# Nanobody mutations at the interface with a DUF6894 protein

The target is a DUF6894 domain-containing protein from Methylobacterium, possibly a single domain of it.

Target sequence: MPTRLYRFHCTDGHDLVADLRGKRLPTVALVRMHAERVALKLMRGGGKLDWSAWQVDVYDATGRPVTSKPFTDLLR

Starting nanobody, numbered sequentially along the chain: EVQLVESGGGLVQPGGSLRLSCAASGGGFNFGSYGWFRQAPGKEREFVAAITPLLGSTAYADSVKGRFTISADNSKNTAYLQMNSLKPEDTAVYYCAKLNANRGFDWGQGTLVTVSS

Predicted starting complex, target first:
């Protein structure tokens, strides 16, 4: 299957953790799985903080939004 | 709001090296994306390099690939730009910047790099 480029940015509305390279993935299911991995990586690297305002915003190569996932969905 | 302080600029011969530092204060260094931009006299400010420390991702302008390396030290809240094989056309004021959620930038004051015999 053809891969497409996606960018996985994280934000709490003030700070922006920008995905400068992106990742090529063939399916939306893998995009959603990778978004979870990015959020978990951020929480591990950022330590013990209140993550309740954070989310992963995923964009395609043209800058169009694809999906968005609040970090709180991963903590359930 | 973050405060950014650049250092490490100076006069260097062609082919030489310099390391620029960008010290961030005001919290949240790990949660930011930081870049270096430069502005030569009479020219518009241009992108040089960027890093997202927590994700380990980097980007470079084509004109500096292979010569410049951006890195970060999270324990010091500092981003670095290692500049090697410097050329006269690298002469500029170098600015550190933090990319904000609204896609604007918070800027440092700048540090002058002069590459000349």
């Amino acid at each position: 299957m053809p891969t497409r480029l996606y960018r996985f940015h994280c934000t709490d509305g003030h700070d922006l953790v920008a995905d400068l390279r992106g990742k090529r993935l063939p399916t939306v299911a893998l995009v959603r799985m990778h978004a979870e991995r990015v959020a978990l990586k951020l929480m591990r690297g950022g330590g013990k903080l209140d993550w309740s305002a954070w989310q992963v915003d995923v964009y395609d190569a043209t800058g169009r939004p694809v999906t968005s996932k609040p970090f709180t969905d991963l903590l359930r | 709001e973050v405060q950014l302080v650049e250092s490490g600029g100076g006069l260097v011969q062609p082919g030489g090296s310099l390391r620029l530092s960008c010290a961030a204060s005001g919290g949240g260094f790990n949660f930011g994306s930081y870049g270096w931009f430069r502005q030569a006299p009479g020219k518009e400010r241009e992108f040089v390099a960027a890093i997202t420390p927590l994700l380990g991702s980097t980007a470079y302008a084509d004109s500096v690939k292979g010569r410049f390396t951006i890195s970060a030290d999270n324990s010091k809240n500092t981003a670095y730009l290692q500049m090697n094989s410097l050329k006269p056309e690298d002469t500029a004021v170098y600015y550190c910047a933090k990319l904000n959620a609204n896609r604007g930038f918070d800027w440092g004051q700048g540090t002058l790099v002069t590459v000349s015999s």

All structures and outcomes below are computational predictions, and none has been tested in the laboratory.

## CDR1 and the target's tryptophans

Round 1 makes the nanobody mutation F31Y in CDR1, and the predicted effect is neutral. F31 packs against target D15, G46, L49, W51 and W54, a largely hydrophobic patch. Y31 still meets D15, L49 and W54 but loses G46 and W51. The patch appears to accept either aromatic ring, with no evident benefit from the hydroxyl. The parent sequence, meaning the best design so far, keeps F31.

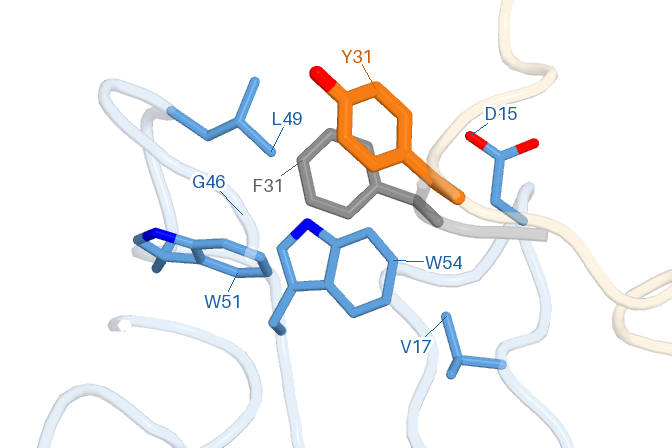
F31Y beside target D15, G46, L49, W51 and W54, with the old side chain in gray, the new one in orange and target residues in blue. Dashes in these pictures mark polar contacts in a single prediction; the text follows the consensus of the predictions, so the two can differ.

## CDR2 and CDR3 along the target loop and helix

In round 2, T52Y and G56E together give a much poorer predicted binder. In the parent, CDR2 residue T52 packs against target V17, A18 and L20 and hydrogen-bonds to the A18 backbone, while the backbone of nanobody G56 bonds to target R21. The mutant cannot be placed on the target with confidence, so its contacts are unknown. A tyrosine may be too large for the space threonine fills, although the glutamate could also contribute. Neither mutation is kept.

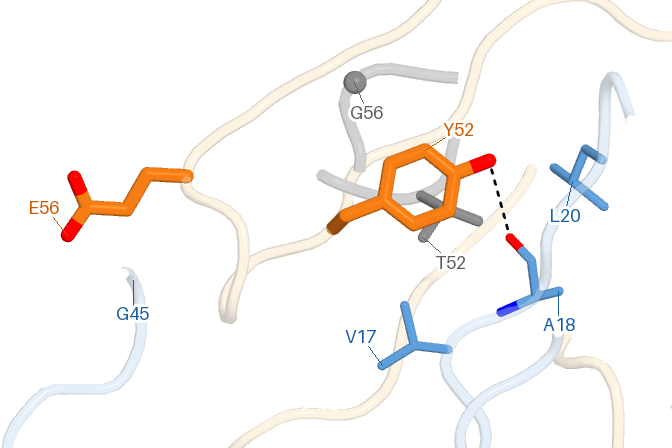
T52Y and G56E, shown with target V17, A18, L20 and G45.

Round 3 pairs T52F with N100L in CDR3 and is predicted to destabilize the complex severely. Again, no reliable binding mode emerges. Nanobody N100 only grazes target H14 and L16, whereas replacing T52 removes a hydroxyl and puts a bulky ring against the target loop. The aromatic residue at 52, common to this round and the previous one, is the likelier cause, though neither round isolates it. The parent is unchanged.

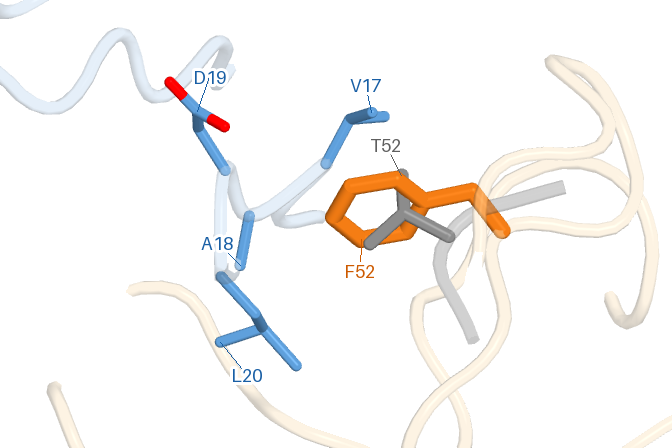
T52F with target V17, A18, D19 and L20.

The CDR2 mutant L54P, in round 4, is predicted to bind more weakly. L54 lies against L42 and G45 of a target helix, while P54 touches V17 and L42. Nanobody F31 gains contact with target L42, but T52 stops packing against target A18, and the backbone of nanobody L55 loses its hydrogen bond to target K41. These changes in the neighbors suggest that proline's constrained backbone distorts CDR2. The mutation is discarded.

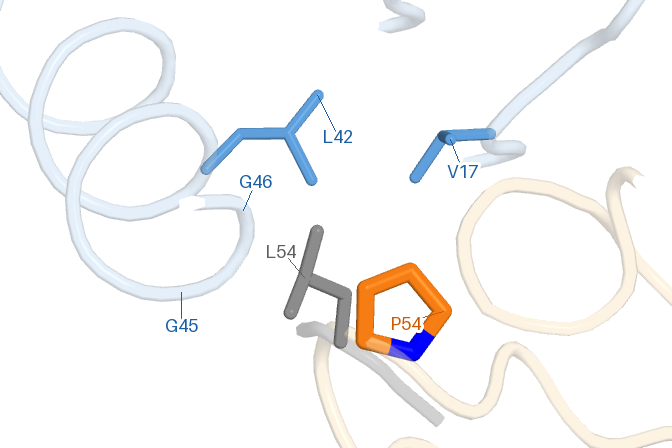
L54P with target V17, L42, G45 and G46.

For K98N with L99V in round 5, the predicted effect is strongly negative. In the parent's CDR3, K98 forms a salt bridge with target D15, and L99 packs against target L16. The mutant's position on the target is too uncertain to assign contacts. Asparagine is uncharged and cannot reproduce the salt bridge, and valine has less reach than leucine, so either change could matter. Both original residues stay.

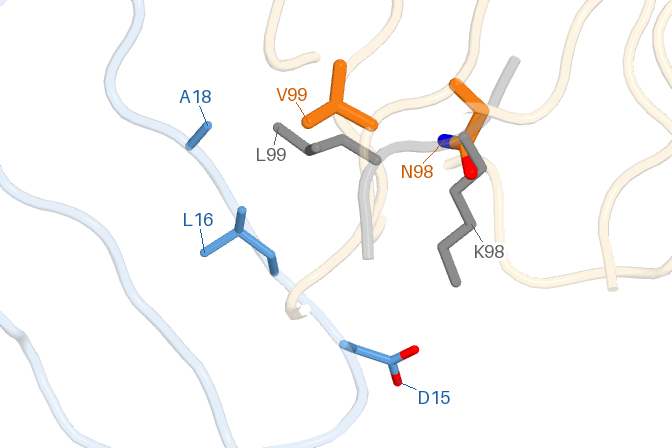
K98N and L99V with target D15, L16 and A18.

## CDR1 and CDR2 against the target backbone

Round 6 introduces S33I in CDR1, yielding a poorer predicted binder. S33 makes a backbone-to-backbone hydrogen bond with target L16, and its side chain bonds to the backbone of L16 and A18. The mutant docks differently, with I33 against target M33 and R37. Isoleucine has no hydroxyl to offer the target backbone, which may explain why the original arrangement is lost. The parent retains S33.

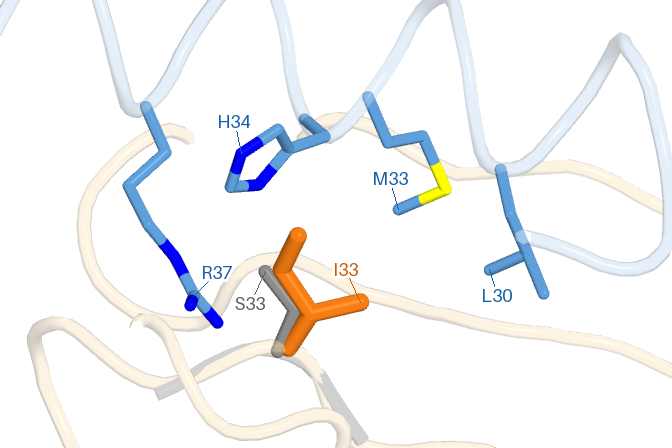
S33I with target L30, M33, H34 and R37, with the old nanobody overlaid on the new pose.

With S57Q in round 7, the nanobody is predicted to bind much more tightly. S57, in CDR2, is limited to a hydrogen bond with the backbone of target L20. Q57 preserves that bond, adds hydrogen bonds to D19 and the R21 backbone, and packs along D19, L20 and R21. Glutamine is longer than serine, and its amide can both donate and accept hydrogen bonds, which probably lets it engage polar groups that serine cannot reach. The S57Q mutant becomes the parent sequence.

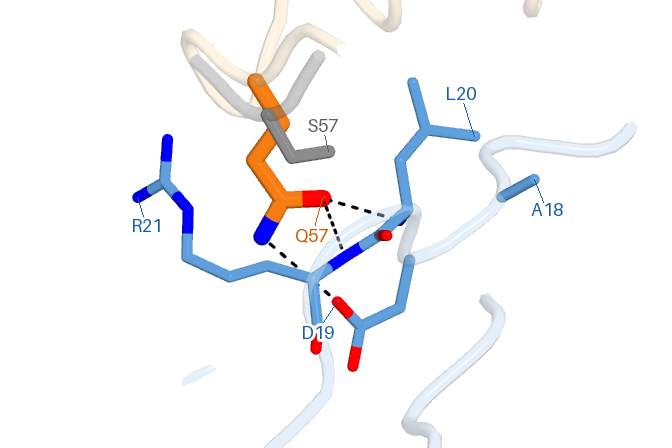
S57Q with target A18, D19, L20 and R21.

Round 8 applies S33I to this new parent, and the predicted effect is large and negative. I33 packs against target A18 and L20, giving up the hydrogen bonds that S33 makes with L16 and A18. Nanobody N102 gains a bond to the backbone of target G13, but nanobody A50 loses contact with target L20, and Q57 no longer packs against target R21. In both backgrounds, hydrophobic contact seems an inadequate substitute for hydrogen bonding at position 33. The serine stays.

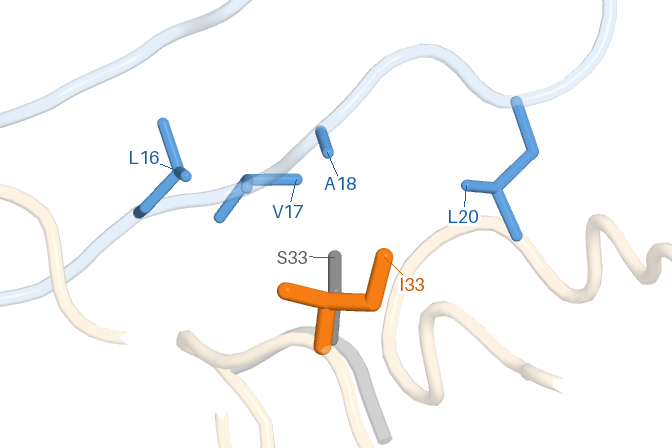
S33I with target L16, V17, A18 and L20.

## CDR2 near the helix and the adjoining CDR3 contacts

Round 9 combines I51Y and L55I in CDR2, which are predicted to destabilize the complex greatly. Position 51 only brushes target L20 with either side chain. I55 packs against target V17 as L55 does, but lacks the backbone hydrogen bond to K41. Elsewhere, nanobody S33 gains packing against target A18, and F31 loses target W51. These modest shifts do not readily explain so large an effect. The bulkier tyrosine or the β-branched isoleucine might alter the shape of CDR2, and neither is adopted.

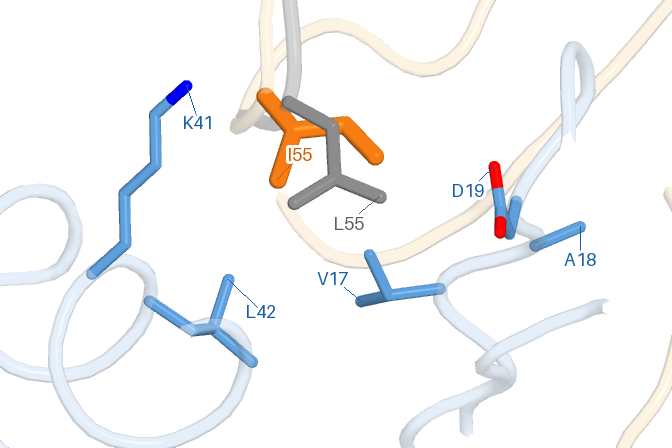
L55I with target V17, A18, D19, K41 and L42.

In round 10, L54A with N100L is predicted to stabilize the complex. The parent's L54 packs against target L42, G45 and G46, whereas A54 makes only glancing contact with V17, K41 and L42. Position 100 remains at the fringe of target H14 and L16. Nanobody F31 gains target L42 and loses D15, S33 recovers its side-chain bond to the target L16 backbone, and L99 stops packing against L16.

A smaller residue at 54 may let CDR1 settle against the target without the backbone constraint of proline, but the gain cannot be assigned to either mutation alone. The presence of N100L here also strengthens the suspicion that T52F is the problem in round 3. Both mutations join S57Q in the parent sequence.

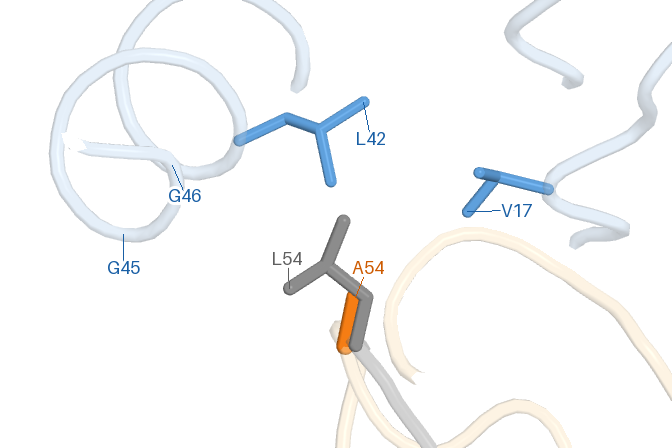
L54A with target V17, L42, G45 and G46.

L99I, in round 11, leaves predicted binding essentially unchanged. In this parent, CDR3 residue L99 only skims target L16 and A18, and I99 likewise skims L16. With so little contact, exchanging one hydrophobic isomer for another plausibly matters little. L99 is retained.

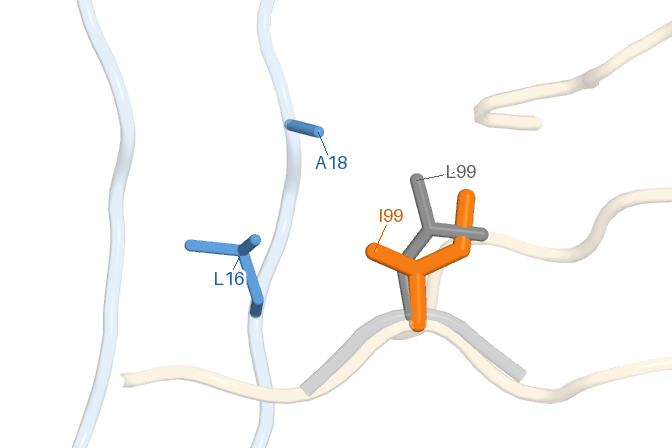
L99I with target L16 and A18.

Round 12 tests G56D in CDR2, and the mutant is neither a better nor a poorer predicted binder. Both G56 and D56 have only marginal contact with target R21, and no salt bridge appears despite the opposite charges. Tolerance of an acidic residue here points toward T52Y as the cause in round 2, although the side chain and parent differ. The parent keeps G56.

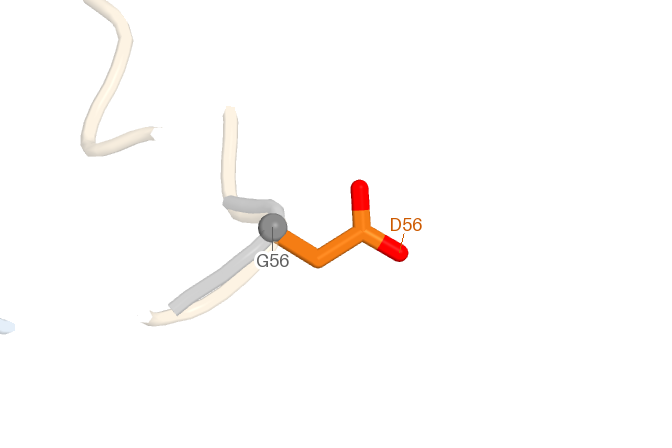
G56D, with no target residue near enough to be drawn.

## The target loop and the margins of the interface

The mutations S33T and N102G in round 13 have little predicted effect. T33 keeps the hydrogen bonds of S33 to target L16 and A18 and adds packing against A18. Position 102, in CDR3, makes no consistent target contact as either residue. Meanwhile, nanobody T52 loses its packing against target A18, and Q57 its packing against target L20. Threonine is β-branched like isoleucine but carries a hydroxyl, supporting the idea that the hydroxyl is what position 33 needs. Neither mutation is carried forward.

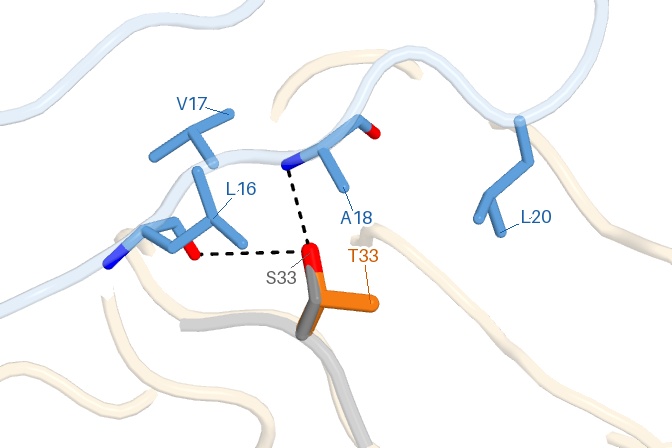
S33T with target L16, V17, A18 and L20.

Round 14 makes L55P in CDR2, and the mutant is predicted to bind more weakly. L55 packs against target V17, while P55 has no persistent contact with the target. Nanobody S33 also loses its side-chain bond to the target L16 backbone, and T52 its packing against target A18. Proline probably both removes a useful hydrophobic contact and disturbs the surrounding loop. L55 remains in the parent.

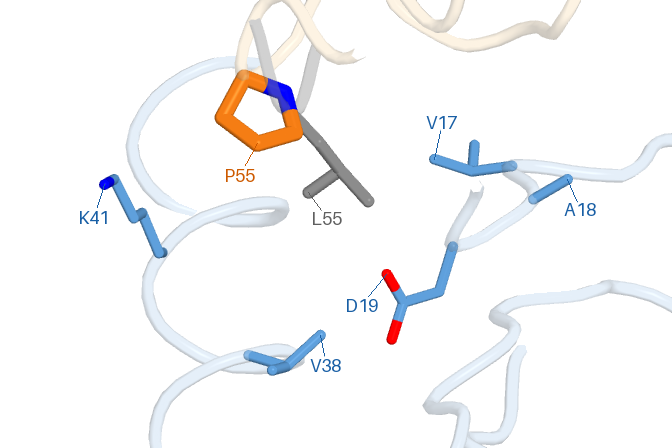
L55P with target V17, A18, D19, V38 and K41.

For A101S in round 15, predicted binding stays about level with the parent's. A101, in CDR3, packs against target G13 and H14 and makes a backbone-to-backbone hydrogen bond with H14. S101 keeps both interactions with H14 and trades the G13 packing for hydrogen bonds to the G13 and H14 backbone. These new bonds may merely replace those the same groups would make with water. The alanine is kept.

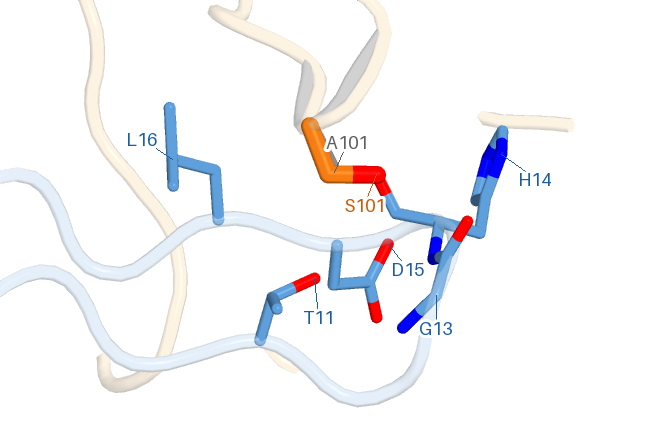
A101S with target T11, G13, H14, D15 and L16.

In round 16, N30I is predicted neither to stabilize nor to destabilize the complex appreciably. This CDR1 position makes no sustained target contact before or after mutation, so the added hydrophobic surface appears to have nothing to pack against. The parent sequence is unchanged.

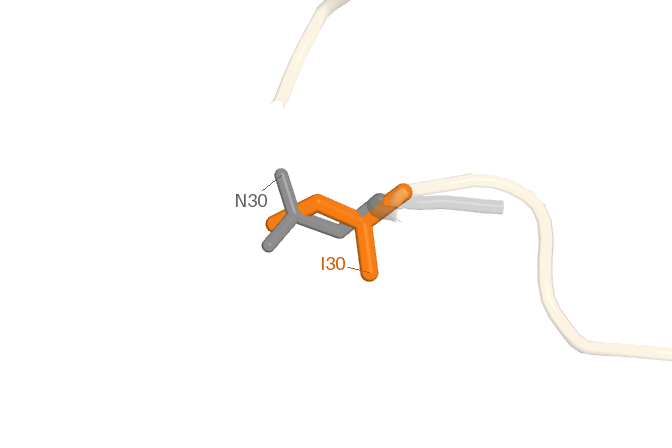
N30I, with no target residue close enough to be shown.

## The interface as a whole

The best design carries L54A, S57Q and N100L. It is a much better predicted binder than the starting nanobody, and its interface is modelled with confidence.

Final sequence: EVQLVESGGGLVQPGGSLRLSCAASGGGFNFGSYGWFRQAPGKEREFVAAITPALGQTAYADSVKGRFTISADNSKNTAYLQMNSLKPEDTAVYYCAKLLANRGFDWGQGTLVTVSS

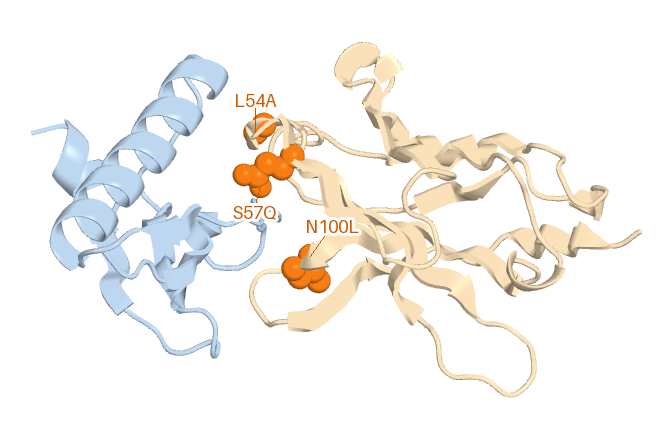
The whole final complex, with the target in pale blue, the nanobody in pale orange and side chains that differ from the start as orange spheres.

The predictions favor a binder that follows the target loop from G13 to R21 and hydrogen-bonds to its backbone. The clearest gain comes from a long, polar glutamine at nanobody position 57, reaching target D19, L20 and R21. Position 33 suits a small hydroxyl-bearing residue, serine or threonine, for bonding to L16 and A18, and T52 combines a bond to A18 with compact packing. At position 101, alanine or serine preserves the backbone bond to target H14. K98 supplies a positive charge opposite target D15 and appears worth keeping, although it is never mutated alone.

Hydrophobic contacts complete the modelled interface. An aromatic residue at nanobody position 31 covers the target patch around L42, G46, L49 and W51, A50 rests against target L20, and L55 against target V17. Alanine at 54 and leucine at 100 are favored as a pair.

The predictions disfavor isoleucine at 33 and proline at 54 or 55. On the evidence of paired mutations, they also argue against aromatic residues at 52, I51Y with L55I, and K98N with L99V. The substitutions N30I, G56D and L99I, at positions with little or no target contact, offer no predicted advantage.